The target is an SXP/RAL-2 family protein from Tilletia, annotated as containing an Ani s 5-like cation-binding domain; the sequence shown may be only one domain. The site is a long, mainly helical surface, and the 91-residue minibinder lays its fourth helix along it. All structures and binding changes here are computed predictions, not observations.

Target sequence: MFYPRLLQILPFLVLSAMANSAPLPNPSCPSCPTLSPPSVLQTRAGPDPERFLPEIQSWTEEQAKAYHAFTSAVEEQKRLFGFQHVSQLDRLPTADRERFQQLKSVADQALQNMNQAQKKAEHFAHQYRLEQIWAAHVAADEQRVAFYQRL

Starting binder: SEEEKKEKIKKMEKILEDVKKGKFDPELREEIMELASYDIPEIRDIVLKIFKVLKKQAKDKQGKIDALFLKNYFGMKWNVLFAEKIYKELY

This is the structural model for those sequences.
């Protein structure tokens, strides 16, 4: 079974069941573990910003496919009915109104798919940017360690 | 406003000149992305010029990744802009 790219969490969760832990209780809870290790220390070996580039590209392509589905539905609507605004549908026979609404429904879904794909691409772009920042910190720390080892 | 539009165009033209001189960093990338989010045809034209310059200057892997990222981001934003304008006109 292929799940749509819902954050690509399923491949990561094979080994990381704890990633699905419930949200913390409200911050004022005295029993909340305030000294638990930071999740960043338990998650990944080293920074790898490039692991996100395929996801950015894939969701960008999905967004473009949805855009073309949107324009295709609109072009078919214009071909069949001209440039009628939806407010002018009452002048059409019932079958033509139904076909117009069918094409509008396709356009609505395509627009929703565009926005969803864009949100996913932007999510991975944000992850890429955070990983670049982490990689820079790791590199600077490694240079500092190498400097002290030369002394 | 027309004054704000001219300021944004002038700012993007300066960015193009900086990119031609080899200046391109994450902060400049973010500024380009912000300015290109406005519906200003002159800025879209300049962004295409910036992409061509970055593609020509891309000598290492990071430079090629930056050019690809910029291209993908603007493609998505322009698709949404155009689709939303069509939608408002018809529905």
């Amino acid at each position: 079974m292929f799940y749509p790219r819902l954050l690509q969490i399923l491949p990561f969760l094979v080994l990381s069941a704890m990633a699905n832990s419930a949200p913390l209780p409200n911050p004022s809870c005295p029993s909340c573990p305030t000294l638990s290790p930071p999740s960043v220390l338990q998650t990944r070996a080293g920074p790898d910003p490039e692991r996100f580039l395929p996801e950015i590209q894939s969701w960008t392509e999905e967004q473009a496919k949805a855009y073309h589905a949107f324009t295709s539905a609109v072009e078919e609507q214009k071909r069949l009915f001209g440039f009628q605004h939806v407010s002018q549908l009452d002048r059409l026979p019932t079958a033509d109104r139904e076909r117009f609404q069918q094409l509008k429904s396709v356009a609505d879904q395509a627009l929703q798919n565009m926005n969803q794909a864009q949100k996913k691409a932007e999510h991975f772009a944000h992850q890429y940017r955070l990983e670049q920042i982490w990689a820079a910190h790791v590199a600077a720390d490694e240079q500092r360690v190498a400097f002290y080892q030369r002394l | 406003s027309e004054e704000e539009k001219k300021e944004k165009i002038k700012k993007m033209e300066k960015i193009l000149e900086d990119v031609k001189k080899g200046k391109f960093d994450p902060e400049l990338r973010e500024e380009i992305m912000e300015l290109a989010s406005y519906d200003i045809p002159e800025i879209r034209d300049i962004v295409l010029k910036i992409f061509k310059v970055l593609k020509k200057q891309a000598k290492d892997k990071q430079g090629k990744i930056d050019a690809l990222f910029l291209k993908n981001y603007f493609g998505m934003k322009w698709n949404v802009l155009f689709a939303e304008k069509i939608y408002k006109e018809l529905y």

## Position 77

K77F seems to enhance predicted affinity, and the variant becomes the current lead. In binder helix 4, lysine only grazes the target's Gln118 and Glu122, while phenylalanine finds no lasting partner. The pose shifts, and local contacts do not explain the gain.

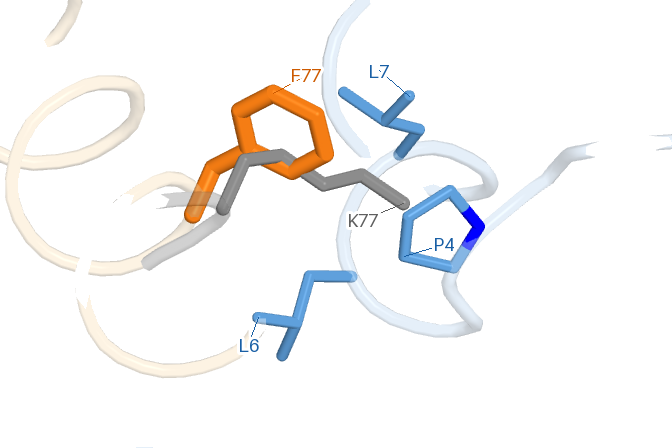
K77F near target Pro4, Leu6 and Leu7, with the old binder overlaid on the new pose (old side chain gray, new orange, target residues blue). Throughout, dashed lines are the polar contacts of just the one model drawn; only those that persist from model to model count as bonds in the text.

## Positions 66, 72 and 77

If D66E+N72R+F77D is introduced, binding is predicted to weaken. Along helix 4, Glu66 gains the target's Phe12 and Ser16, while Arg72 trades a hydrogen bond to target Gln57 for packing. Asp77 hydrogen-bonds to target Gln118 but lies near Glu122, where like-charge repulsion may offset the new contacts.

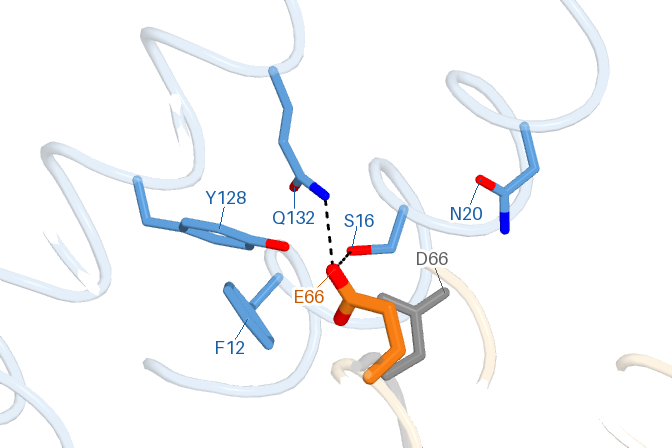
D66E with target Phe12, Ser16 and Asn20.

## Positions 60, 62 and 70

If D60T+Q62M+L70R is tested, it is expected to come out far behind the current lead. Loop position 60 and helix 4 position 70 have no steady contacts before or after. The binder's Gln62 hydrogen-bonds to target Tyr128 and Gln132, whereas methionine rests against Ile133 in a different pose. Losing those bonds plausibly contributes.

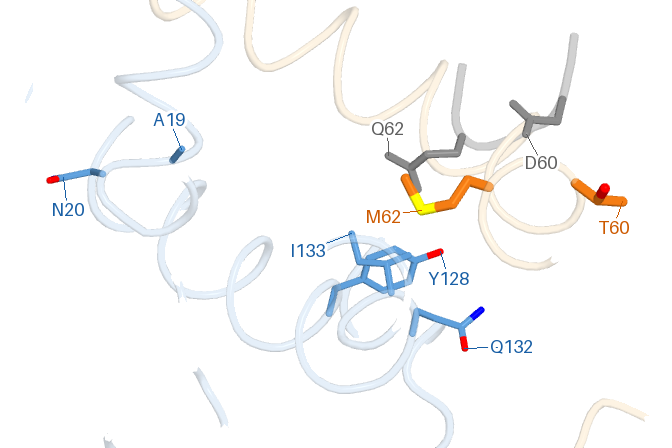
Q62M and D60T with target Tyr128, Gln132 and Ile133.

## Positions 73 and 90

Y73A+L90F seems to enhance affinity in the model, and becomes the current lead. Binder position 73 touches target Leu13 either way. At the end of helix 4, Phe90 retains leucine's contacts with target Val74 and Phe83 and its backbone hydrogen bond to Val86, adding Gln77, Lys78, Gln84, His85 and Phe100. The ring probably fills this pocket better, though neither substitution is tested alone.

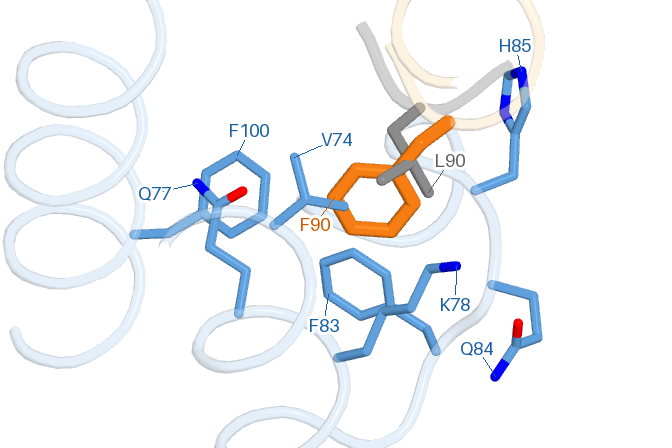
L90F among target Val74, Lys78, Phe83, His85 and Phe100.

## Positions 29 and 76

With R29L+M76V in the binder, predicted binding weakens sharply. In helix 2, Leu29 reaches target Leu10 and Val14, where arginine only brushed nearby residues. In helix 4, Val76 keeps methionine's other partners but loses target Ala121, perhaps for lack of reach. The binder's Lys61 also loses its salt bridge to target Glu50, and Gln62 its bond to Tyr128.

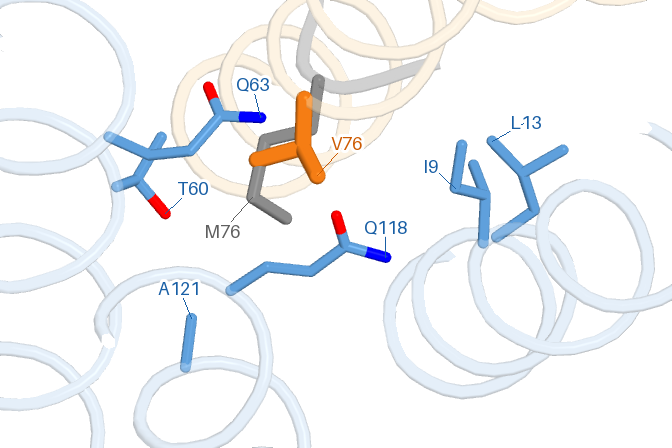
M76V with target Thr60, Gln63, Gln118 and Ala121.

## Position 69

F69I is predicted to finish about level with the current lead, and is not retained. Both side chains, on helix 4, meet the target's Leu53, Ile56 and Tyr128, suggesting that this hydrophobic patch does not require an aromatic partner.

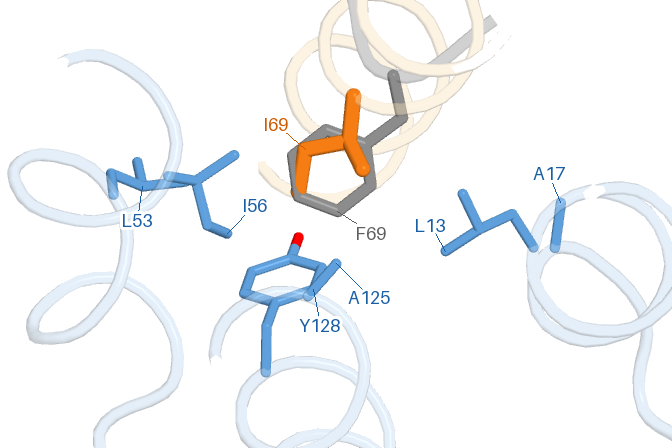
F69I with target Leu53, Ile56 and Tyr128.

## Positions 66 and 90

D66I+F90I seems to diminish predicted affinity. Ile66 gives up aspartate's contacts with target Ala17 and Met18. Ile90 keeps the backbone bond to target Val86 but loses all of the ring's packing. Either loss could matter; hydrophobicity alone appears insufficient to engage the pocket around position 90.

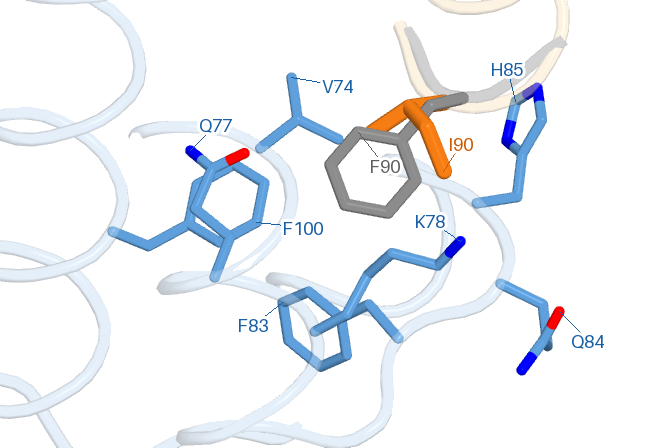
F90I among target Val74, Lys78, Phe83, His85 and Phe100.

## Positions 26, 66 and 72

If P26K+D66N+N72L is introduced, binding is expected to improve, and this variant becomes the current lead. Position 26, in helix 2, has no steady target contact either way. Asn66 hydrogen-bonds to the backbone of target Ala17, plausibly through the amide donor that aspartate lacks. Leu72 adds packing against target Gln57 to the existing Thr60 contact. The individual contributions cannot be separated.

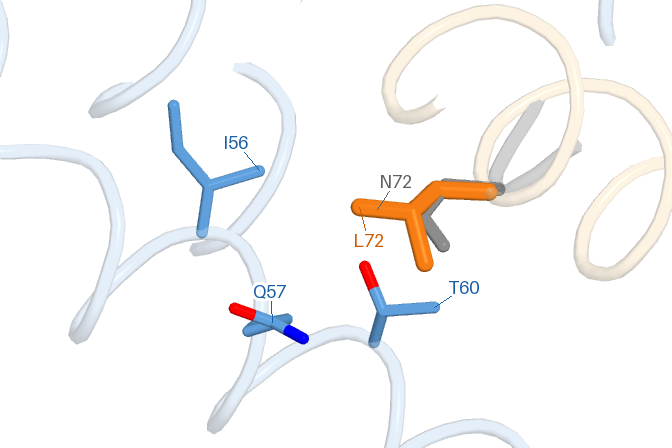
N72L with target Ile56, Gln57 and Thr60.

## Position 62

Q62H should, by prediction, fall far behind the current lead. Histidine forms neither of glutamine's hydrogen bonds to target Tyr128 and Gln132. The pose shifts, and the salt bridge from binder Lys61 to target Glu50 disappears. This single substitution suggests that glutamine's flexible amide helps anchor the start of helix 4.

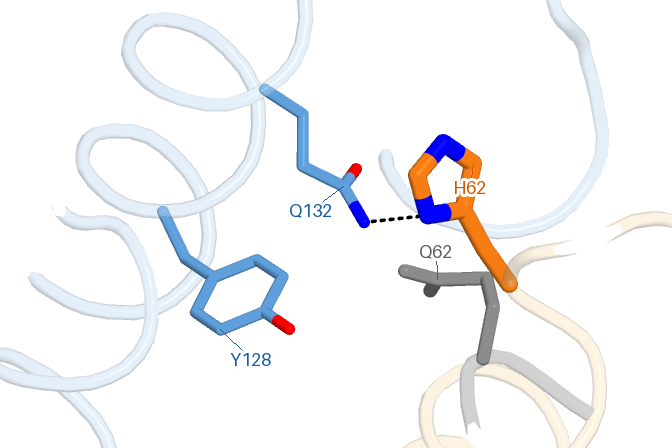
Q62H with target Tyr128 and Gln132.

## Position 87

Y87W seems to leave modelled affinity about intact, and is not carried forward. Late in helix 4, tryptophan keeps tyrosine's contact with target Phe70 but loses Leu111 and the hydrogen bond to Lys104. Those two interactions may be dispensable when a large ring still covers Phe70.

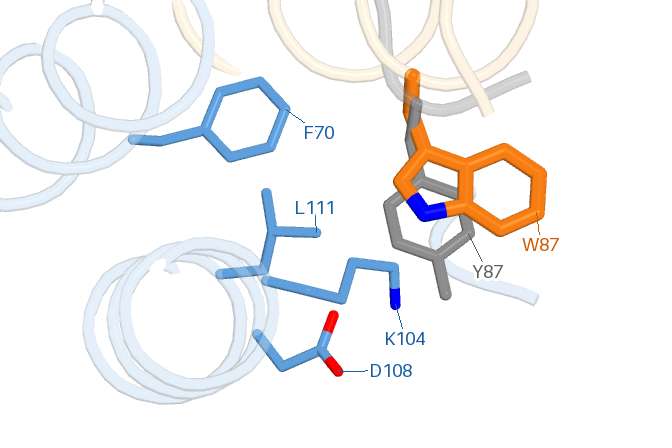
Y87W with target Phe70, Lys104 and Leu111.

## Positions 29, 60 and 65

If R29N+D60T+I65T is introduced, predicted binding weakens. Asn29 loses arginine's contact with target Met18, and position 60 remains unengaged. In helix 4, the smaller, more polar Thr65 keeps target Leu53 and Tyr128 but loses Glu50. The hydrogen bonds from binder Gln62 also vanish, so several losses may add up.

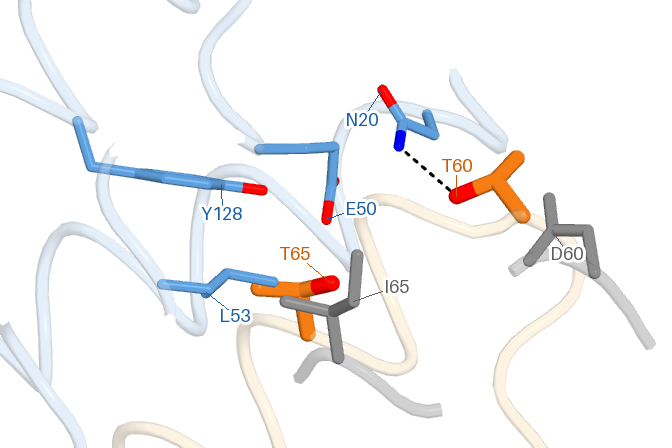
I65T and D60T with target Glu50, Leu53 and Tyr128.

## Position 83

A83M is expected to come out far behind the current lead. The binder's Ala83, on helix 4, nestles against target Tyr67, Phe70 and Met114. Methionine probably overfills this space, but the model cannot place the variant reliably, so the explanation is tentative.

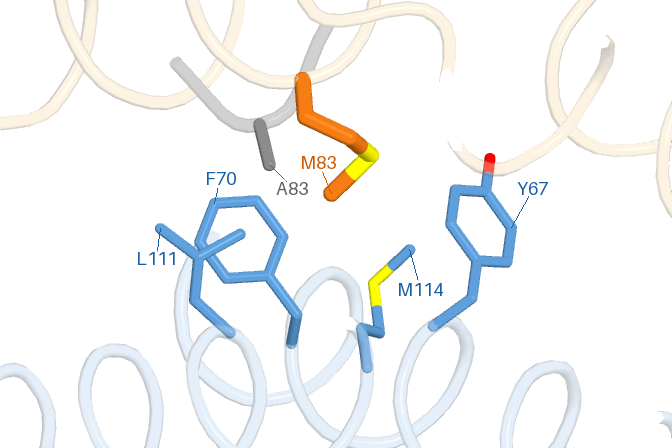
A83M with target Tyr67, Phe70 and Met114.

## Positions 65 and 68

I65T+L68K seems to diminish predicted affinity greatly. Thr65 now hydrogen-bonds to target Glu50 but loses Leu53, while Lys68, like the leucine before it, only skims the target. The pose shifts, breaking the binder's Lys61 salt bridge and the bond from Gln62 to target Tyr128. Both variants containing Thr65 fare worse, hinting that isoleucine suits this position, although neither isolates it.

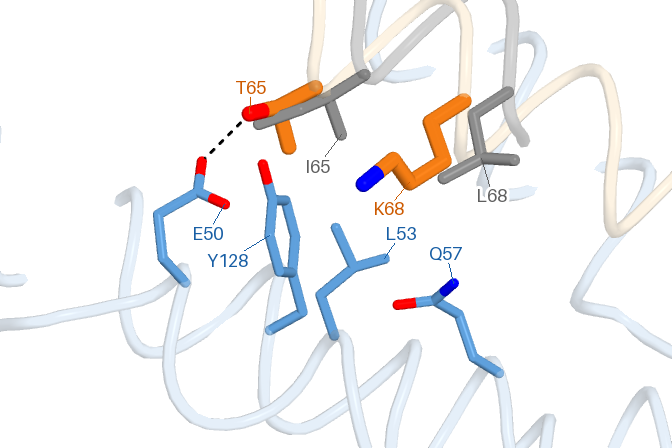
I65T and L68K with target Glu50, Leu53, Gln57 and Tyr128.

## Positions 69 and 84

With F69W+E84L, binding is predicted to become much weaker. Trp69 leaves the target's Leu53, Ile56 and Tyr128 for Met18 as the pose shifts. Farther along helix 4, Leu84 touches target Leu7, where glutamate had no steady partner. Tryptophan may be too bulky for a patch that accepts phenylalanine and isoleucine.

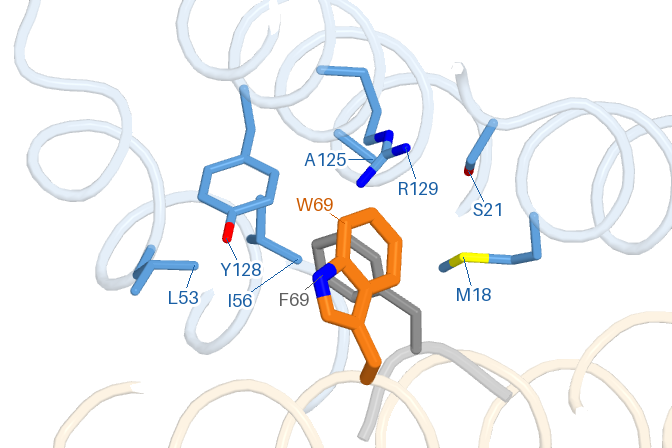
F69W with target Met18, Leu53, Ile56 and Tyr128.

## Positions 24, 33 and 73

If F24P+M33F+A73K is tested, it is expected to trail the current lead. In a binder loop, Pro24 loses phenylalanine's contact with target Met18, while Phe33 in helix 2 settles against target Leu7, which methionine only brushed. Lys73 meets target Leu13 instead of Leu10, bringing a charge to a hydrophobic stretch. That charge or the lost ring may be responsible.

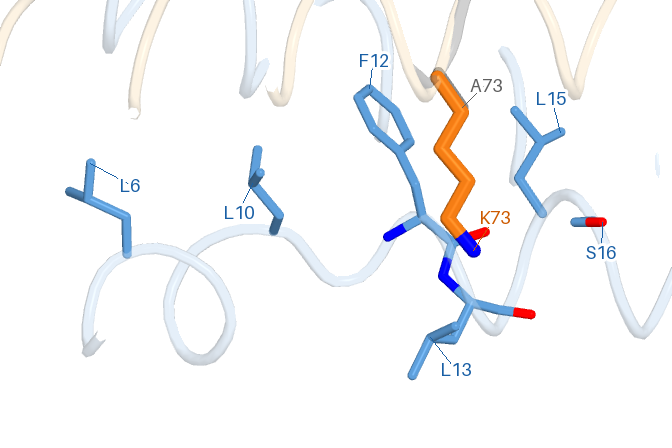
A73K with target Leu6, Leu10 and Leu13.

## The final design

The best design overall carries P26K+D66N+N72L+Y73A+K77F+L90F. It is predicted to bind far better than the start, with a confidently modelled interface in which its Phe77 now touches target Leu6.

Final sequence: SEEEKKEKIKKMEKILEDVKKGKFDKELREEIMELASYDIPEIRDIVLKIFKVLKKQAKDKQGKINALFLKLAFGMFWNVLFAEKIYKEFY

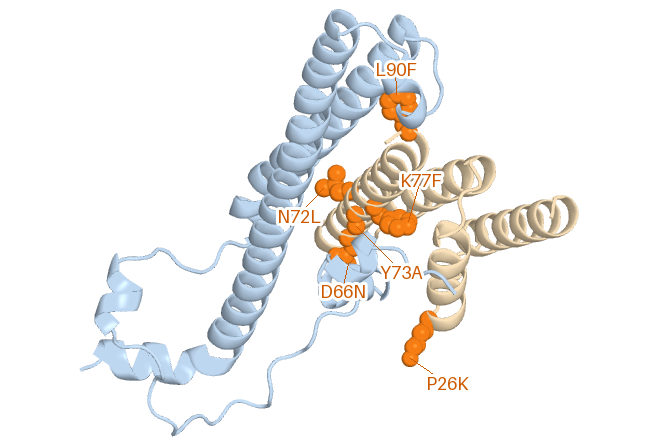
The final complex, with the target pale blue, the binder pale orange and side chains that differ from the start as orange spheres.

## What the target wants

The predictions favor a binder whose fourth helix is held at both ends. At its start, they favor Gln62 bonding to target Tyr128 and Gln132, beside Lys61 pairing with target Glu50. At its end, they favor Phe90 in the pocket around target Val74, Phe83 and Phe100, and a large ring at binder position 87 against target Phe70.

Between these anchors, size appears to matter: binder position 69 takes phenylalanine or isoleucine, and position 83 favors a small alanine. Phe77 helps on its own, for unclear reasons. The binder's Ile65, Asn66, Leu72, Ala73 and Met76 are supported only by combined substitutions.

The clearest things to avoid are histidine at binder position 62 and methionine at 83. With less certainty, the predictions also disfavor threonine at 65, tryptophan at 69, valine at 76, isoleucine at 90, and an acid at 77 near the target's Glu122.